# Reshaping a nanobody's grip on an archaeal oxidoreductase

The target was a Gfo/Idh/MocA family oxidoreductase from a Candidatus Bathyarchaeota archaeon, possibly just one domain of it. Every structure and binding change here was computed, with none confirmed by measurement.

Target: MNTYRGVIIGCGPRAHDHAVAYRNCKQAEFVTVADIDEGRARNFSEKYGVRYYLNAEEMVEQEKPDIVTIATKEEPRCQLTIMAARYGVMAIVAEKPMASNISEARRMVKV

Starting nanobody: QVQLQESGGGLVQAGGSLKLSCTASGLTTNNADLGWFRQIARKKREFVASIKVSDGGTNYLDSVKGRFIISRDDAKNTLYLQMNSLKPEDTAVYYCAAIVEIDTGRYYIYLFYWGQGTQVTVSS

The predicted pose of the binder on its target:
């Protein structure tokens, strides 16, 4: 069984690539999804057989995931990344490009 | 493997000072953005201070500006937080963090390496 628990924020077209990637990964699974648009969230939930949330922060707080995948439009990505970090998650996967504020608040450097 | 270890916490009276240390192994502090977060009970973690690897630039939570000073000693692979003029509302578990960005081409992956935390208790 997969050991890392992921969640997906944003249930638009790009989110399907992430869902497929999780399903092809032995070490991780996604357990819930969130979108502010209930139609997108419900359709995604039904397609992949997972529960959905309408509020991303509520999902992260309740589910306590290891991985947060951010597949939203560009505009909310930085704020969602900062939010997820405040819950002490291990990893955040974010679509490019990122808003400029992520570089000022949290910066990662390859080693 | 990456490990961060905090030290220097404890009980101090309001108005007092503490200096926290965070020693890294498995990565060098001059290759990562570094920061301090704090957490009260089961609440979400609050950003306190950061220092960028790129230019040494610092950022602080508004309520700690002028009282807390973040610094690093790359020769010792150690991050510091000097906490002055402590107030009871500064009571929390303090976590150090190292943030590693992986650019995969399409996605950024941000890996957060967290310490175990050190308790700071400020009595009135």
């Amino acid at each position: 069984m997969n050991t890392y628990r992921g969640v997906i924020i944003g249930c638009g077209p790009r989110a399907h690539d992430h869902a497929v990637a999780y399903r092809n990964c032995k070490q991780a699974e996604f357990v819930t999804v969130a979108d502010i648009d209930e139609g997108r969230a419900r359709n995604f939930s039904e397609k992949y057989g997972v529960r959905y949330y309408l509020n991303a922060e509520e999902m992260v707080e309740q589910e306590k995931p290891d991985i947060v995948t951010i597949a939203t439009k560009e505009e909310p990505r930085c704020q969602l990344t900062i939010m997820a970090a405040r819950y002490g998650v291990m990893a955040i996967v974010a679509e490019k490009p990122m808003a400029s504020n992520i570089s000022e608040a949290r910066r990662m450097v390859k080693v | 493997q990456v490990q961060l270890q905090e030290s220097g916490g404890g009980l101090v009276q309001a108005g007092g000072s503490l200096k926290l240390s965070c020693t890294a192994s498995g990565l060098t502090t001059n290759n990562a953005d570094l920061g301090w977060f704090r957490q009260i009970a089961r609440k979400k973690r609050e950003f306190v201070a950061s220092i960028k690897v790129s230019d040494g630039g610092t950022n602080y939570l508004d309520s700690v500006k002028g009282r807390f000073i973040i610094s690093r000693d790359d020769a010792k692979n150690t991050l510091y937080l000097q906490m002055n003029s402590l107030k009871p509302e500064d009571t929390a578990v303090y976590y150090c963090a190292a943030i590693v960005e992986i650019d995969t081409g399409r996605y950024y992956i941000y890996l957060f390496y967290w310490g175990q935390g050190t308790q700071v208790t400020v009595s009135s």

Numbering runs sequentially along each chain, not by an antibody scheme.

The starting nanobody laid CDR3 along a target strand. Its Arg106, Tyr108, Tyr110 and Phe112 formed a ladder of backbone hydrogen bonds with target Lys96, Ala94, Ile92 and Met90, respectively. Nearby, framework residues Lys44, Arg45 and Trp114 met the end of a target helix and the following loop. Each candidate was built on, and compared with, the baseline: the best design up to that point.

## 1. A32M and V100A

A32M in CDR1 and V100A in CDR3 drew no clear preference from the calculation. Position 32 had no lasting target contact either way, and alanine gave up only Val100's graze of target Met108. The pose moved, but the baseline stood.

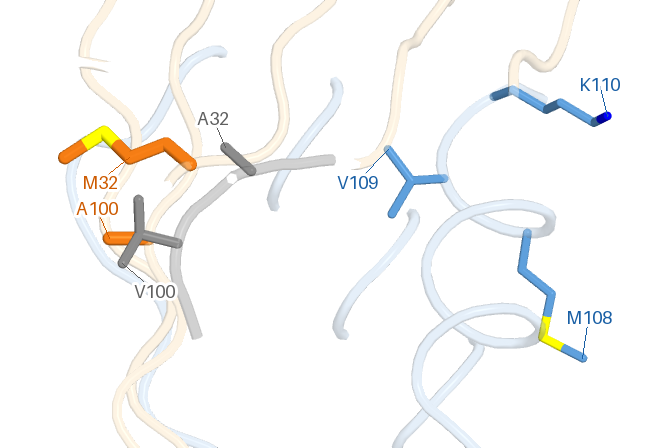
V100A and A32M near target Met108, Val109 and Lys110, with old side chains gray, new ones orange and target residues blue. Dashes in these pictures mark polar contacts in a single prediction; some don't hold up in repeat predictions, and the text doesn't count them.

## 2. I109P and L111V

The calculation strongly disfavored I109P with L111V. Both original CDR3 residues had only brushed the target strand, yet the candidate could not be placed reliably. Proline lacks an amide hydrogen and restricts the backbone, so it may have disrupted the ladder, though neither swap was tested alone.

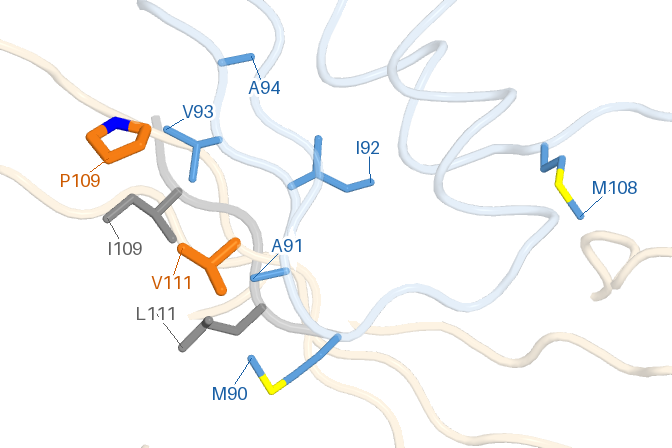
I109P and L111V beside target Met90 through Ala94.

## 3. Y107H and Y110D

Y107H plus Y110D was disfavored. The binder shifted, and His107 stayed against target His18 and Glu95, hydrogen-bonding to the latter but trading Val93 for Ala94. Asp110 kept its backbone bond while losing tyrosine's packing against target Thr81 and Ile92. A charge beside that largely nonpolar patch may have been costly.

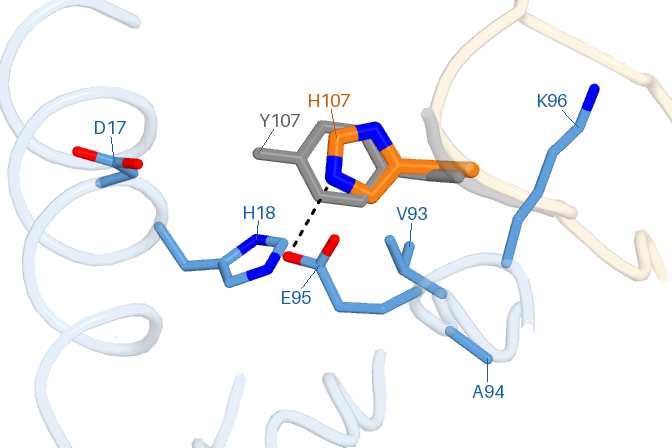
Y107H among target His18, Val93, Ala94 and Glu95.

## 4. G105A and F112K

Combining G105A and F112K was heavily disfavored, and no dependable binding mode emerged. Gly105 had formed a backbone hydrogen bond to target Lys96, while Phe112 had rested against target Ala85 and Ile92. Lysine plausibly suited that greasy spot poorly, but losing glycine's flexibility could also have hurt.

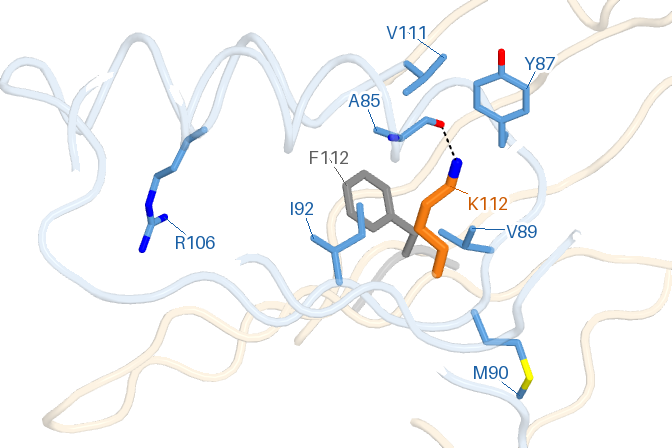
F112K near target Ala85, Met90 and Ile92.

## 5. L111G and F112L

The calculation disfavored L111G with F112L. Leu112 kept its backbone bond and touched target Ala85, Met90, Ala91 and Ile92, while Gly111 merely skimmed Met90. The pose changed, and binder Arg45 lost packing and a hydrogen bond with target Arg86. Glycine may have loosened the strand, or leucine replaced the ring imperfectly.

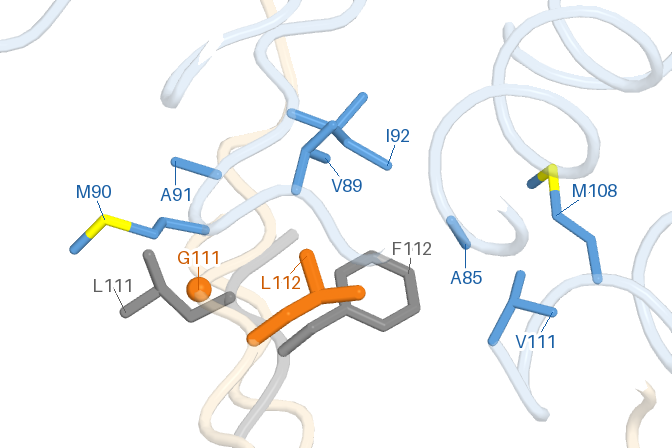
F112L and L111G with target Ala85, Met90, Ala91 and Ile92.

## 6. Y107L and Y110L

Y107L with Y110L was favored by the calculation and became the baseline. In an adjusted pose, Leu107 retained tyrosine's contacts with target His18, Val93 and Glu95, and binder Asp103 gained packing against target Lys96.

Leu110, like the earlier aspartate, kept only the backbone bond to target Ile92, so lost tyrosine packing alone probably did not explain candidate 3. Compact nonpolar side chains may have seated the strand better, though neither leucine could be credited separately.

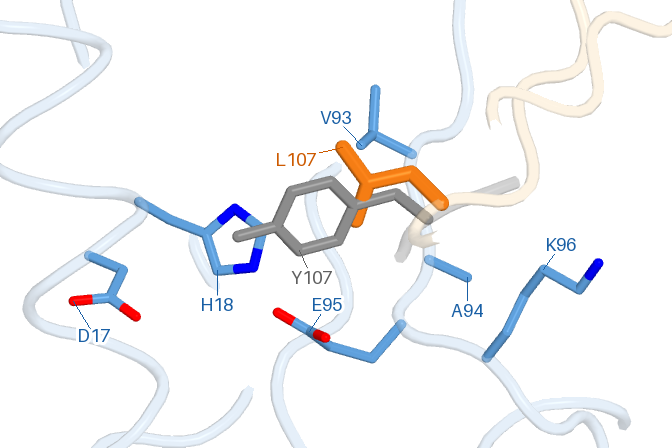
Y107L beside target His18, Val93 and Glu95.

## 7. S50F and D103N

S50F with D103N left the prediction about level, and neither was kept. CDR2 position 50 stayed clear of the target. Neutral Asn103 still lay against target Lys96 but lost the salt bridge, while binder Thr104 gained a backbone hydrogen bond to that lysine, perhaps compensating.

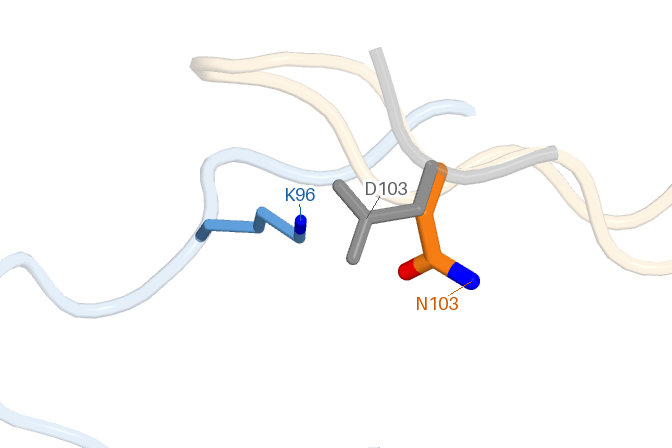
D103N next to target Lys96.

## 8. L107P and I109Y

L107P and I109Y together were sharply disfavored. Tyr109 touched target Val93 just as isoleucine had. Pro107 kept Val93 but lost target His18 and Glu95, and neighboring Arg106 lost its backbone bond to target Lys96. That local damage pointed toward the proline.

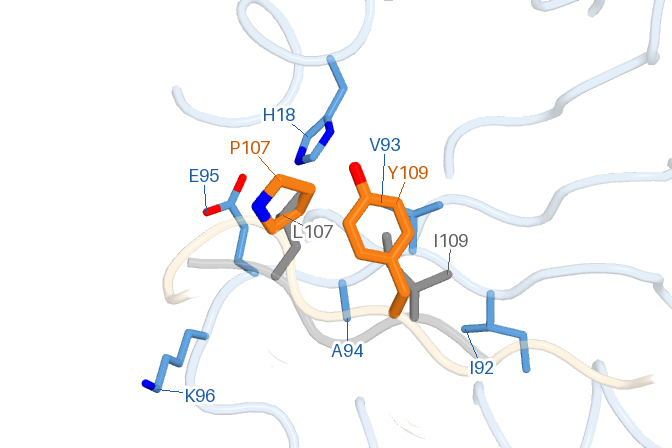
L107P and I109Y near target His18, Val93, Glu95 and Lys96.

## 9. Y108F

The calculation was indifferent to Y108F, so the baseline held. Phenylalanine preserved the backbone bond to target Ala94 and contact with Met98, and added contact with Lys96. Binder Arg106 also approached the like-charged target Arg14. The tyrosine hydroxyl appeared dispensable.

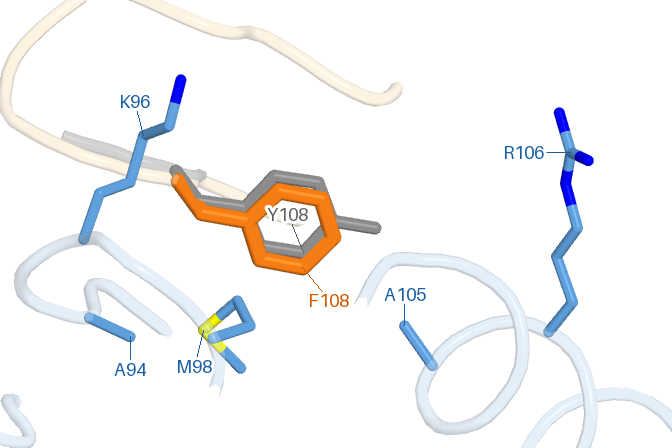
Y108F with target Ala94, Lys96 and Met98.

## 10. Y108E and F112N

Y108E paired with F112N was strongly disfavored, leaving no trustworthy model of the complex. Tyr108 had covered target Met98, and Phe112 had covered target Ala85, Met90 and Ile92. Polar replacements probably served these hydrophobic surfaces badly, though the blame could not be divided.

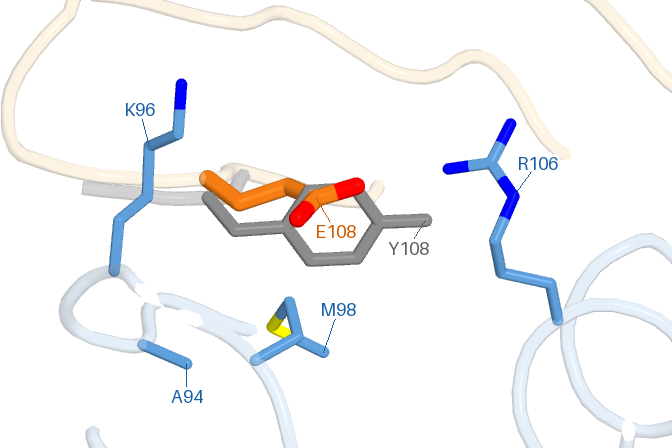
Y108E near target Ala94, Lys96 and Met98.

## 11. I99V

I99V was neither favored nor disfavored, and was set aside. Neither side chain at this early CDR3 position consistently reached the target, which fitted the indifference to losing a methyl group.

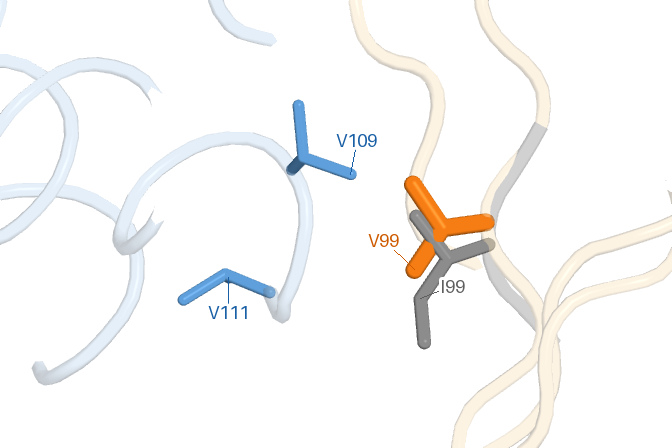
I99V with target Val109 and Val111.

## 12. N31Y

With N31Y, the prediction hardly moved and the baseline remained. Even a large aromatic ring at this CDR1 position found no persistent partner on the target.

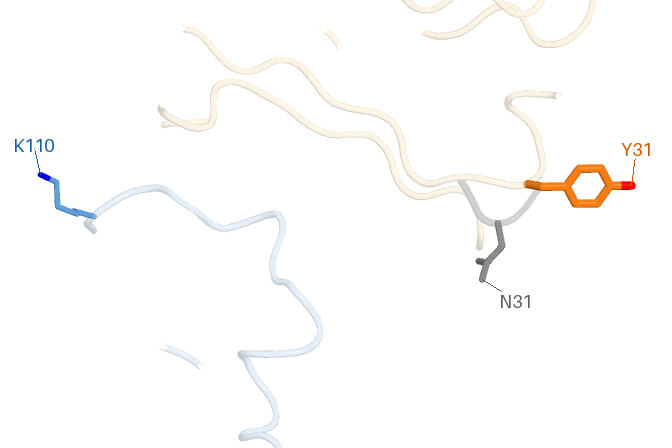
N31Y with target Lys110.

## 13. I99L and L111F

The pairing of I99L and L111F was disfavored. Position 99 again stayed off the target, while Phe111 pressed against target Ala91, where leucine had lightly touched Met90 and Ala91. The contacts offered no clear explanation, though the ring may have been too bulky.

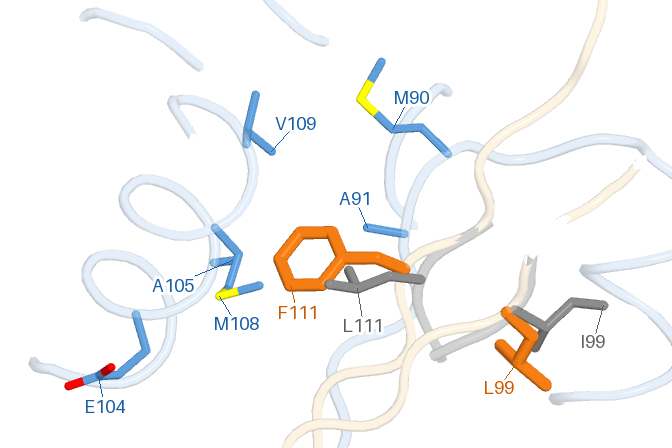
L111F and I99L near target Met90 and Ala91, with the old binder laid onto the new pose.

## 14. D103G

D103G came out roughly even and was not adopted. Glycine gave up the salt bridge and most contact with target Lys96, while binder Gly105 gained a backbone hydrogen bond to it. Again, the charge pair looked expendable.

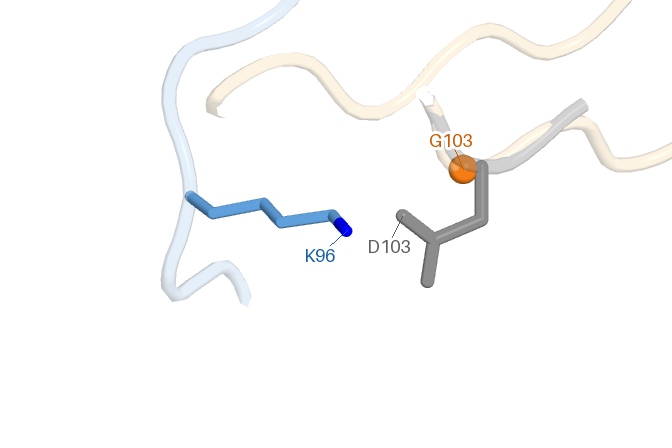
D103G beside target Lys96.

## 15. I109Y and L110I

The calculation saw little difference with I109Y and L110I, leaving the baseline in place. Tyr109 kept contact with target Val93, and Ile110 kept the backbone bond to target Ile92. Binder Phe47 gained contact with target Val109, while binder Trp114 lost a hydrogen bond to target Gly88. Tolerance of Tyr109 here strengthened the case against proline in candidate 8.

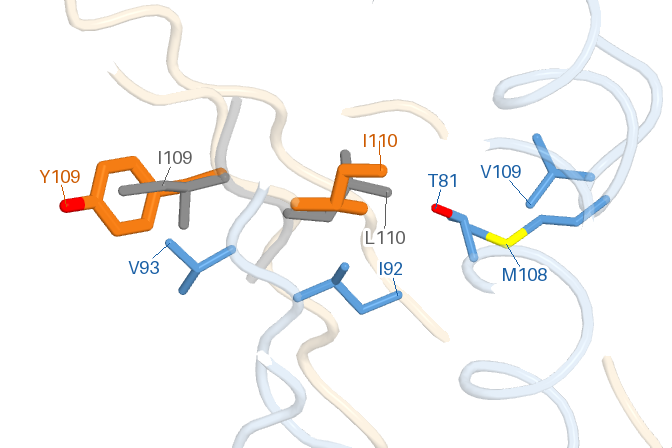
L110I and I109Y near target Thr81, Ile92 and Val93.

## 16. D103N

On its own, D103N was favored, and it became the baseline. Asparagine only grazed target Lys96, replacing aspartate's packing and salt bridge. Binder Thr104 gained a backbone hydrogen bond to that lysine, and binder Arg106 moved near target Arg14.

The Thr104 bond had also appeared in candidate 7, so it could not fully explain the gain. S50F may have masked a benefit there.

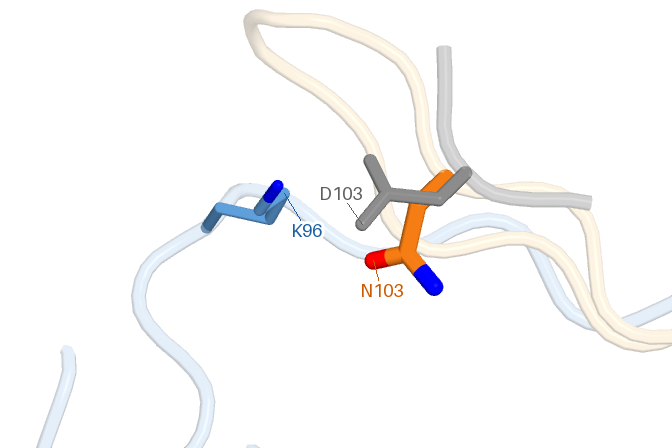
D103N alongside target Lys96.

## 17. D33A and Y108V

The calculation favored D33A with Y108V, and both were carried forward. CDR1 position 33 had no stable target contact before or after. Val108 preserved tyrosine's backbone bond to target Ala94 and packing against Lys96 and Met98. As the pose shifted, binder Asn103 and Leu107 gained packing against target Lys96 and His18, respectively.

Valine's preference for strands may have helped, but an indirect effect of removing Asp33's charge was also possible.

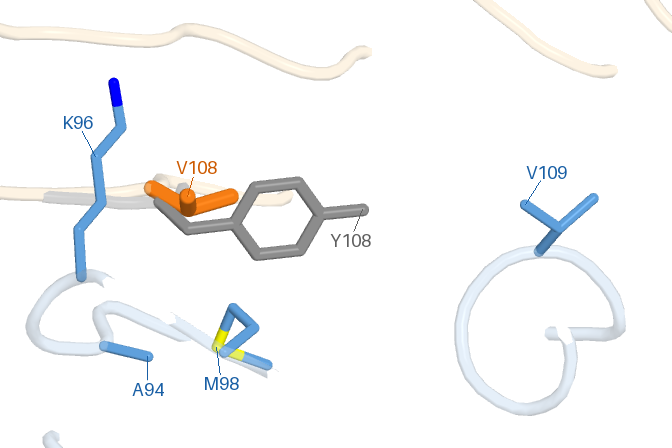
Y108V with target Ala94, Lys96 and Met98.

## What this target wants from a binder

Candidate 17 was the best design overall. Carrying D33A, D103N, Y107L, Y108V and Y110L, it was strongly favored over the start by the calculation.

Final nanobody: QVQLQESGGGLVQAGGSLKLSCTASGLTTNNAALGWFRQIARKKREFVASIKVSDGGTNYLDSVKGRFIISRDDAKNTLYLQMNSLKPEDTAVYYCAAIVEINTGRLVILLFYWGQGTQVTVSS

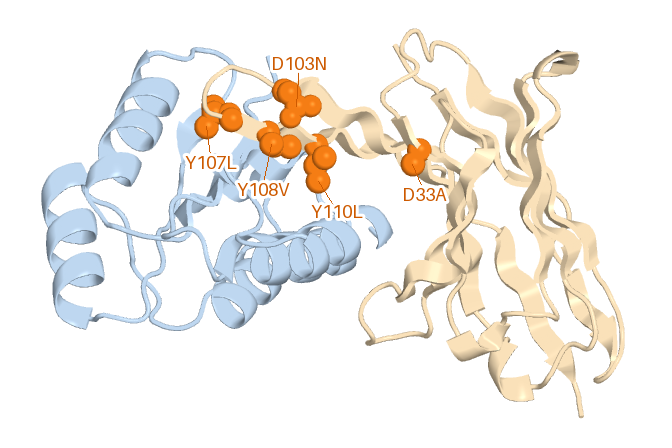
The whole final complex, with the target pale blue, the binder pale orange and side chains that differ from the start as orange spheres.

Above all, the predictions favored an extended CDR3 whose positions 106, 108, 110 and 112 paired with the backbone of target Lys96, Ala94, Ile92 and Met90. Along it, they favored compact hydrophobic residues: leucine at 107 and 110, and valine at 108. Phe112 remained against target Ala85, Met90 and Ile92, with Leu111 beside it. At 103, neutral asparagine was preferred to a salt-bridging aspartate.

Several anchors were never varied, so their necessity went untested. Binder Arg106 formed salt bridges with target Asp17 and Glu95, binder Lys44 formed one with target Glu57, and binder Arg45 and Trp114 held the target around Arg86 to Val89.

The predictions argued against proline at binder positions 107 and 109, charged or polar residues at 108, 110 and 112, and replacing Leu111, although all that evidence came from paired swaps. Single swaps away from the interface, at 31 and 99, brought no predicted gain.